The target is acetyl-CoA acetyltransferase from Bacillales.

Target sequence: MGIQAGMQQRVLYQADNQYVQNLKSVRHHLHNVCRQHVNQLVQVQTMDGQIVTGRILGCDRGLFYLGVQQHGGQRAFFGSSDEAILTLVLYELLVITLLYT

Starting nanobody, numbered sequentially along its chain: QLQLVESGGGLVQPGGSLRLSCEASGSISSYHMFAWYRQAPGKQRELVAWISNDYSTMYADSVKGRFTISRDNAKNTVYLQMNSLRPEDTAIYYCAAWRPDGRLLFGHWGKGTPVTVSS

Modelled complex:
Amino acid sequence: MGIQAGMQQRVLYQADNQYVQNLKSVRHHLHNVCRQHVNQLVQVQTMDGQIVTGRILGCDRGLFYLGVQQHGGQRAFFGSSDEAILTLVLYELLVITLLYT
Amino acid sequence: QLQLVESGGGLVQPGGSLRLSCEASGSISSYHMFAWYRQAPGKQRELVAWISNDYSTMYADSVKGRFTISRDNAKNTVYLQMNSLRPEDTAIYYCAAWRPDGRLLFGHWGKGTPVTVSS
């Protein structure tokens, strides 16, 4: 088994170990919240000030999937080809509020 | 353009099993996630399960432990194995494929296959 001789490597960035463990913990927690509330209507607030209402469809690899529907707008019919999934970055979520209807 | 064709629906007794198939053809390469949804009469369409290109899966709580989503990339087919079926599983089941466009995923939907669970 040959290693490519003469190849040099230089690490340009390496995250702190405690920082990585904290991120993994947050990801795990948010995945659990996500899995426990699939199909439920929520309001989500993000770090950049977005406030979005939709139903939880899942989480995967640091992403949060929120089904969004245009109520009272031009298109307000669930289950059509018009339905969209908004992809949010898990680490940017501040608040997830369960909405009762 | 993507085409999705569902099959395998039908009438089954409570406690029975069905296997749904969704065969995909056409412009498949831009689609990263496949899902099964269902819609019962008078109810909102709901997610049942999805599977990603790396075989990660997600299930609605109401079907966990009873339903299994899987895919066979050689056949471009996504399956939903439904066991221990209950009357409340009665619905039209839709296959969907999701394509990214910016921050949004847009769905392409099959026409659905009906499932009735009744004695």
């Amino acid at each position: 088994m040959g290693i490519q001789a003469g190849m040099q490597q230089r690490v340009l960035y390496q995250a702190d170990n405690q920082y990585v463990q904290n991120l993994k913990s947050v990801r795990h927690h948010l995945h659990n919240v996500c899995r426990q509330h699939v199909n439920q209507l929520v309001q989500v607030q993000t770090m950049d000030g977005q406030i979005v209402t939709g139903r939880i469809l899942g989480c995967d690899r640091g992403l949060f999937y929120l089904g969004v529907q245009q109520h009272g707008g031009q298109r307000a019919f669930f289950g059509s080809s018009d339905e969209a999934i908004l992809t949010l970055v898990l680490y940017e979520l501040l608040v997830i509020t369960l909405l009762y209807t | 353009q993507l085409q999705l064709v569902e099959s395998g629906g039908g009438l089954v007794q409570p406690g029975g099993s069905l296997r749904l198939s969704c065969e995909a053809s056409g412009s498949i390469s831009s689609y990263h996630m496949f899902a099964w949804y269902r819609q019962a009469p008078g109810k909102q369409r709901e997610l049942v399960a999805w599977i990603s290109n790396d075989y990660s899966t997600m299930y609605a709580d109401s079907v966990k432990g009873r339903f299994t989503i899987s895919r066979d990339n050689a056949k471009n087919t996504v399956y939903l194995q439904m066991n221990s079926l209950r009357p409340e599983d009665t619905a039209i089941y839709y296959c969907a494929a999701w394509r990214p466009d910016g921050r949004l995923l847009f769905g392409h939907w099959g026409k659905g296959t009906p499932v009735t669970v009744s004695s």

Every structure and every effect on binding described here comes from computation rather than experiment.

Q: The starting nanobody has no reliably modelled position on the target, so the partners of its CDR2 residue W50 are unknown. What does W50->Y do?

A: Predicted binding is reduced. The variant cannot be placed reliably either, so no contacts explain the result. The start remains the working design.

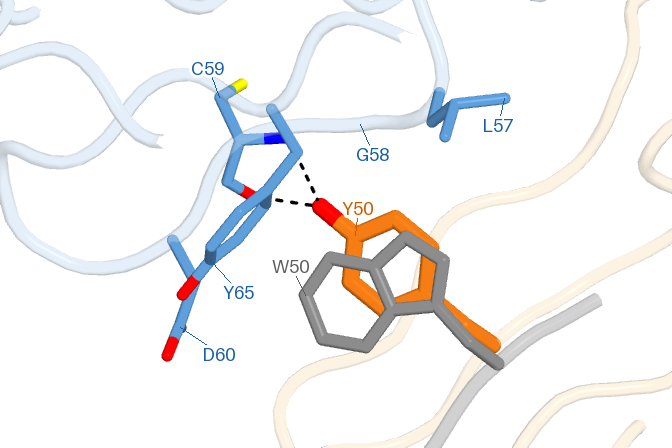
W50->Y near target L57, D60 and Y65, with the old side chain gray, the new one orange and target residues blue. Throughout, dashed lines are the polar contacts of just the one model drawn; the description keeps to bonds found in a majority of the models.

Q: Binder R103, in CDR3, also has no assignable partners. How does R103->Y fare?

A: The modelled interaction gets weaker, and the substitution is dropped. With the complex still unresolved, the cause is unclear.

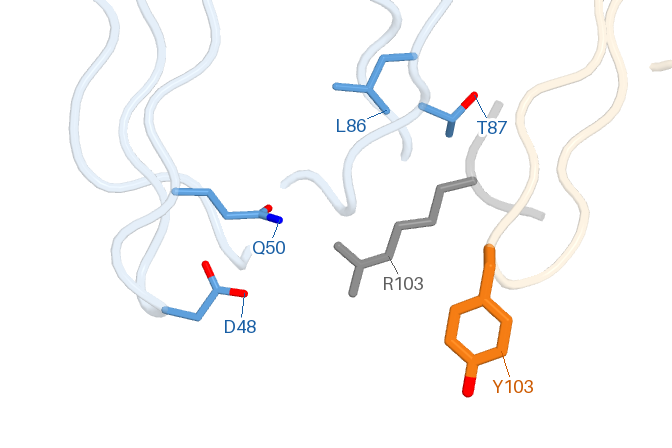
R103->Y beside target D48, Q50, L86 and T87.

Q: What about R103->F, which gives the same position a ring without the hydroxyl?

A: This too is computed to be unfavorable, again with no dependable structure to say why. Arginine stays.

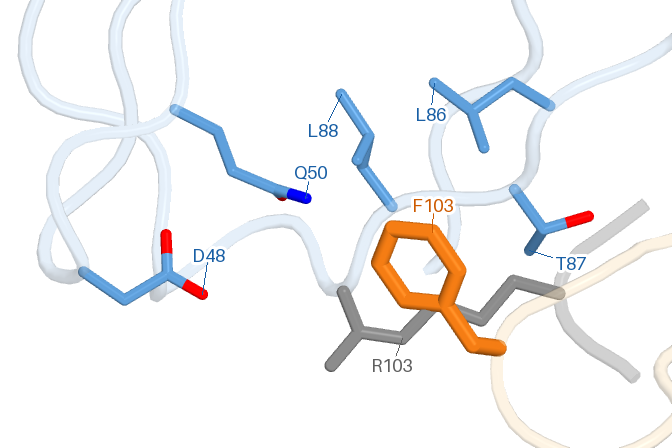
R103->F beside target D48, Q50 and L86 to L88.

Q: Further along CDR3, the contacts of F106 are equally uncertain. What follows from F106->K, trading a ring for a flexible, charged chain?

A: Computed binding goes up, and K106 enters the working design. The nanobody now takes a defined position, with K106 lying against target Q70 and hydrogen bonding to it. A polar side chain plausibly suits this loop glutamine better than phenylalanine does.

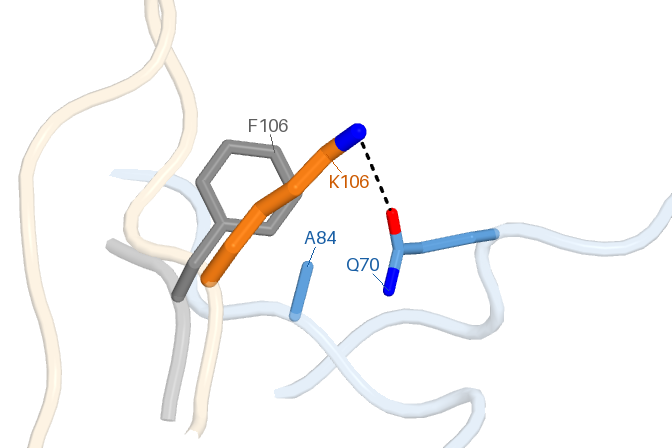
F106->K with target Q70 and A84.

Q: Binder M58, in CDR2, rests against target R35, V38, G58 and C59. What is the effect of M58->I?

A: The modelled interface deteriorates sharply, and the nanobody can no longer be placed with confidence. Isoleucine is also hydrophobic, but it is shorter and branches near the backbone, so it may lack the reach and flexibility this patch needs. Methionine is kept.

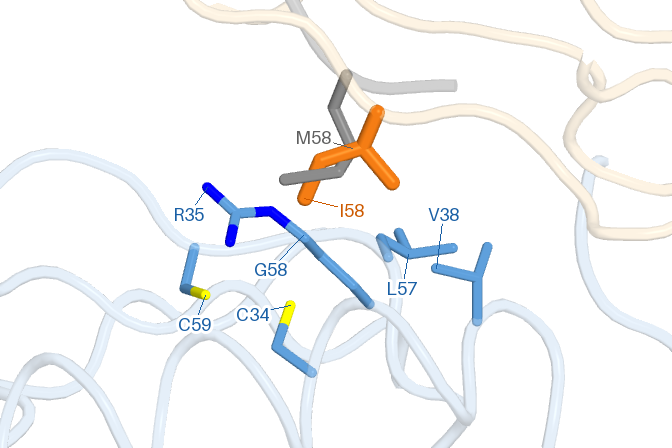
Binder M58->I among target R35, V38, G58 and C59.

Q: In CDR2, D54 touches target R61 and forms a salt bridge with it, while lying near target D60. What does D54->E do?

A: Predicted binding is greatly improved, and E54 is carried forward. It keeps both interactions with R61 but loses the close approach to the negative D60, and binder H32 now leans on target Y65. The extra methylene probably eases repulsion between the two acids.

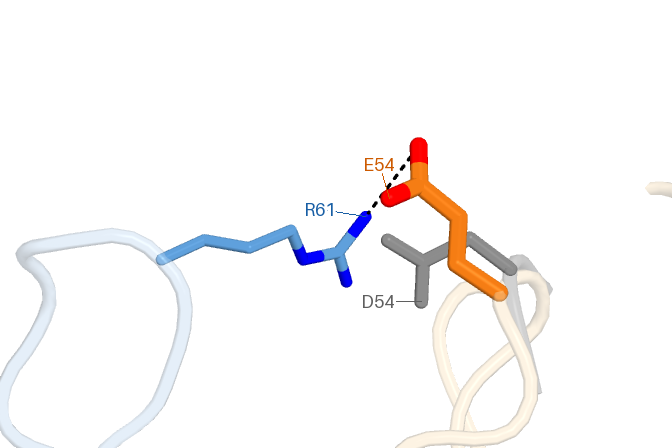
D54->E next to target R61.

Q: In the working design, W50 hydrogen bonds to the backbone of target L57 and lies against target D60 and Y65. How does W50->V fare?

A: Computed binding goes down steeply, leaving no trustworthy arrangement of the complex. Valine has neither the broad ring nor its NH donor, which likely accounts for the loss. W50 stays.

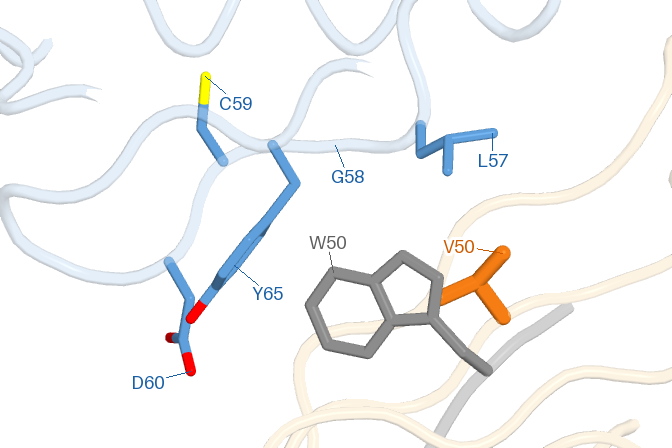
W50->V facing target L57 to D60 and Y65.

Q: Binder H32, in CDR1, both touches and hydrogen bonds to target Y65. What happens with H32->Y?

A: The modelled interaction gets much weaker, and the nanobody's placement becomes uncertain. Tyrosine may be too long to fit where histidine makes its hydrogen bond. The working design retains H32.

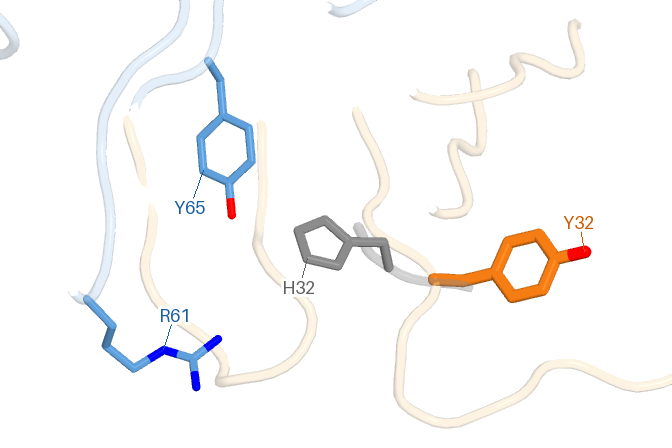
H32->Y near target R61 and Y65.

Q: Binder P100, in CDR3, has no consistent partner on the target. What does the step P100->R bring?

A: The modelled interface improves, and R100 joins the working design. It hydrogen bonds to target T87, although binder L104 loses contact with target A84. The long polar side chain seems to reach a partner unavailable to proline, and a freer backbone may also help.

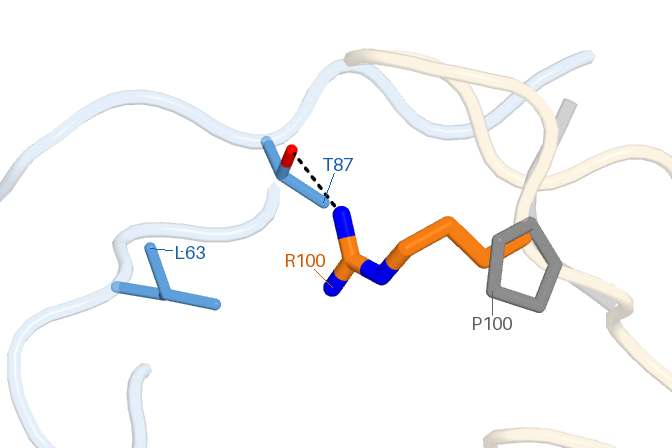
P100->R with target L63 and T87.

Q: Binder L105, in CDR3, nestles against target Y65, I85 and T87, and its backbone hydrogen bonds to that of I85. What comes of L105->T?

A: Predicted binding is reduced, so leucine stays. Threonine preserves the backbone bond but loses the packing, probably because it is too small and polar for this site. Elsewhere, binder H32 parts from target Y65, and binder R45 from target G79. Binder W50 gains contact with target C59, but like charges also draw together: binder E54 with target D60, and binder R100 with target R61.

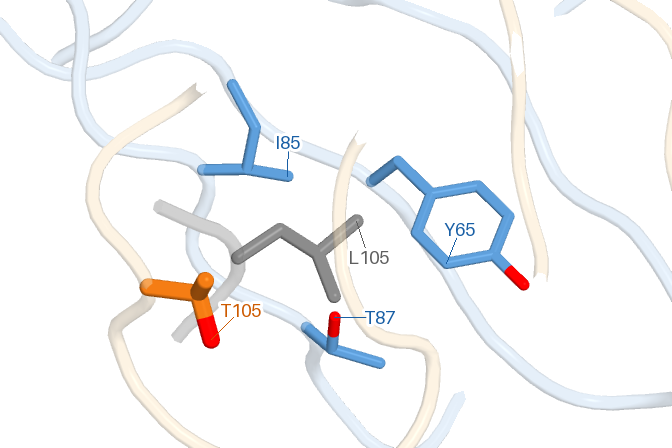
L105->T among target Y65, I85 and T87.

Q: Binder W50 still bonds to the target's L57 backbone and covers its D60 and Y65. What if W50->S puts a small hydroxyl side chain there?

A: The substitution is computed to be strongly unfavorable and is discarded. No reliable complex emerges. Serine can donate a hydrogen bond, but is presumably too short to make this one or to replace the ring's surface.

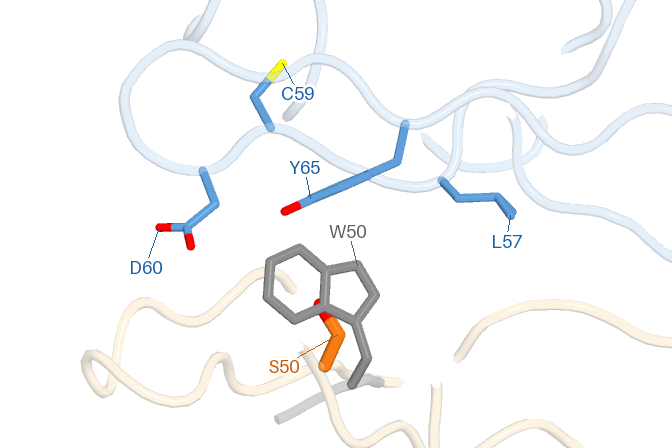
W50->S facing target L57, C59, D60 and Y65.

Q: In CDR3, L104 sits against target L86. How does L104->T compare?

A: Predicted binding is essentially unchanged, and the working design keeps leucine. Threonine only grazes target I85, L86 and T87, suggesting that packing here contributes less than at neighboring position 105.

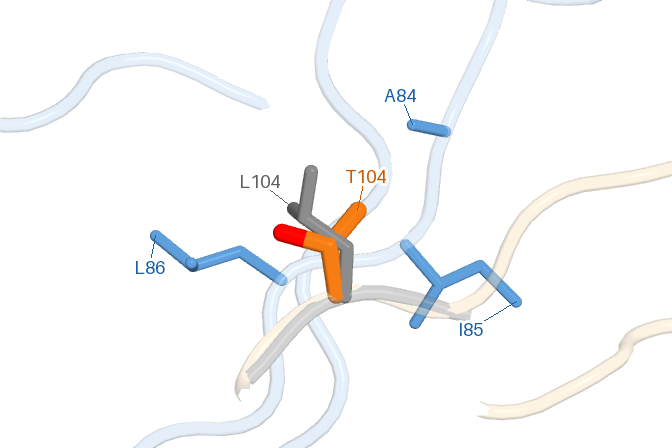
L104->T beside target A84, I85 and L86.

Q: Binder K106 by now only brushes target Q70. What does K106->P do?

A: Computed binding falls a long way, and lysine is retained. Proline finds no lasting partner, and the nanobody shifts. Binder H32, R45 and W98 lose their packing against target Y65, G79 and A84, respectively. New contacts, from binder W50 to target C59 and from binder R100 to target L63 and T87, do not compensate. Proline's constrained backbone likely distorts CDR3, so even a residue with little contact can matter.

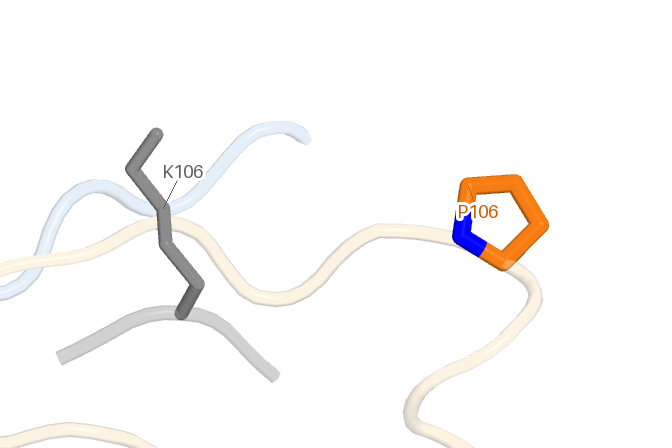
K106->P, with the previous binder superimposed on the new pose and no target residue near enough to draw.

Q: Binder E54 forms a salt bridge with target R61. What is the result of E54->W?

A: The modelled interaction holds about level, and E54 stays. Tryptophan lies against R61, apparently making up for the salt bridge through packing. This fits the idea that glutamate's advantage over aspartate lies in avoiding repulsion from target D60.

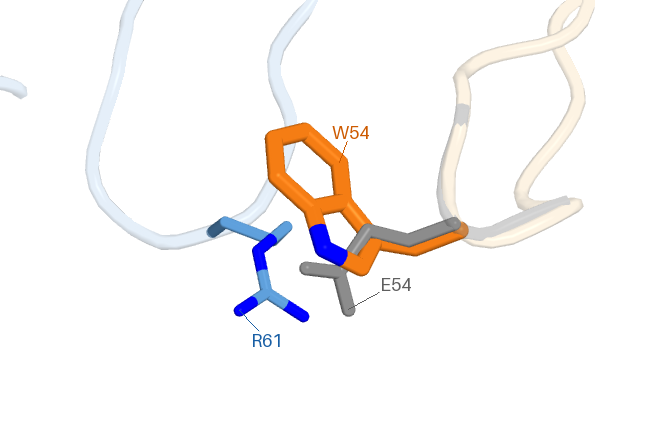
E54->W next to target R61.

Q: Binder R103 now hydrogen bonds to target Q50 through its side chain and to target T87 through its backbone. How does R103->V fare?

A: Computed binding barely moves, and arginine remains. Valine loses the Q50 bond, touches target L86 and preserves the backbone bonds to T87, which may be what matters most here. The aromatic substitutions belong to an earlier, unsettled design, so they are not directly comparable.

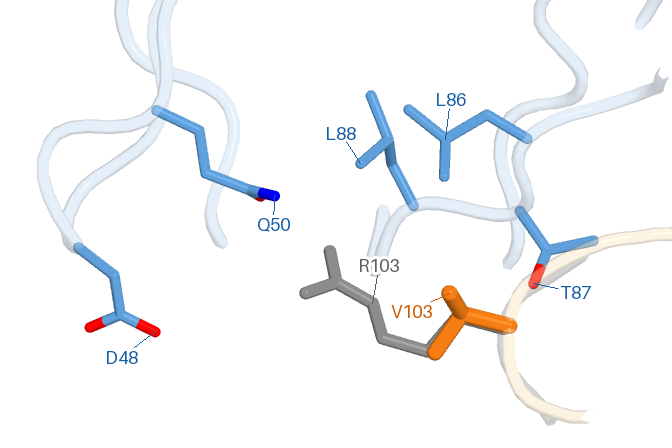
R103->V beside target D48, Q50 and L86 to L88.

Q: What about W50->D, placing an acid where the binder's ring meets target L57, D60 and Y65?

A: The modelled interface deteriorates severely, with no dependable placement, and W50 is kept. Like valine and serine, aspartate lacks the large ring, and its charge may additionally repel target D60.

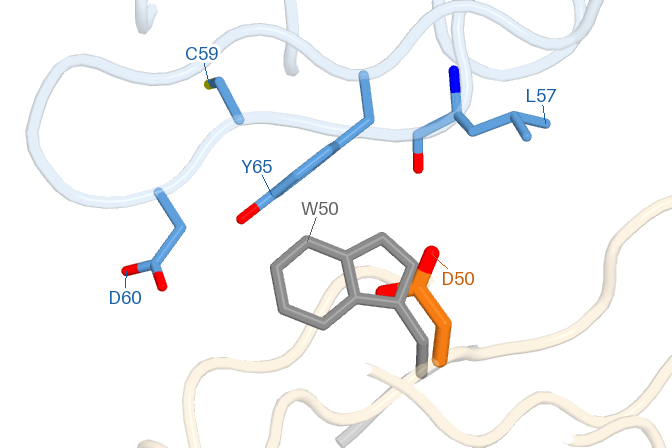
W50->D facing target L57, C59, D60 and Y65.

The best design in the series carries D54->E + P100->R + F106->K. Its predicted binding is greatly improved over the start, although confidence in the modelled interface is only moderate.

Final sequence: QLQLVESGGGLVQPGGSLRLSCEASGSISSYHMFAWYRQAPGKQRELVAWISNEYSTMYADSVKGRFTISRDNAKNTVYLQMNSLRPEDTAIYYCAAWRRDGRLLKGHWGKGTPVTVSS

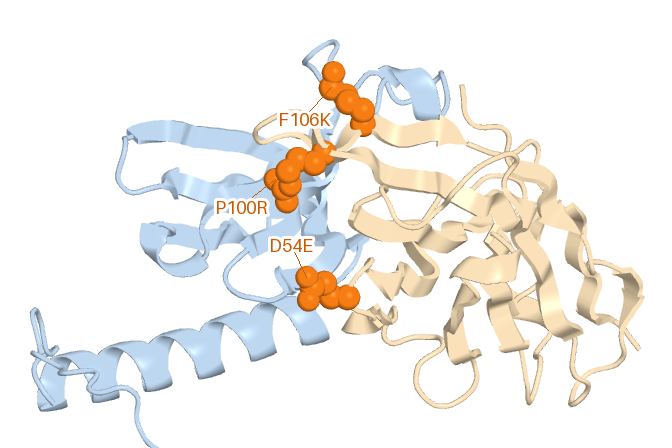
The whole final complex, with the target pale blue, the binder pale orange and side chains that differ from the start as orange spheres.

The predictions favor a binder that covers the target strand from L57 to D60, along with nearby Y65, using closely fitted side chains. That means tryptophan at binder position 50, flexible methionine at 58 and compact histidine at 32. At binder position 54, either glutamate or tryptophan can engage target R61 without bringing a negative charge close to target D60.

In CDR3, they favor backbone hydrogen bonds from positions 103 and 105 to target T87 and I85, with leucine at 105 for hydrophobic packing, arginine at 100 to reach T87, and lysine at 106. There is more latitude at 103, which accepts valine, and at 104, which accepts threonine.

They disfavor smaller replacements for binder W50, isoleucine at 58, tyrosine at 32, aspartate at 54, threonine at 105 and proline at 106, as well as tyrosine or phenylalanine at 103, at least in the starting design.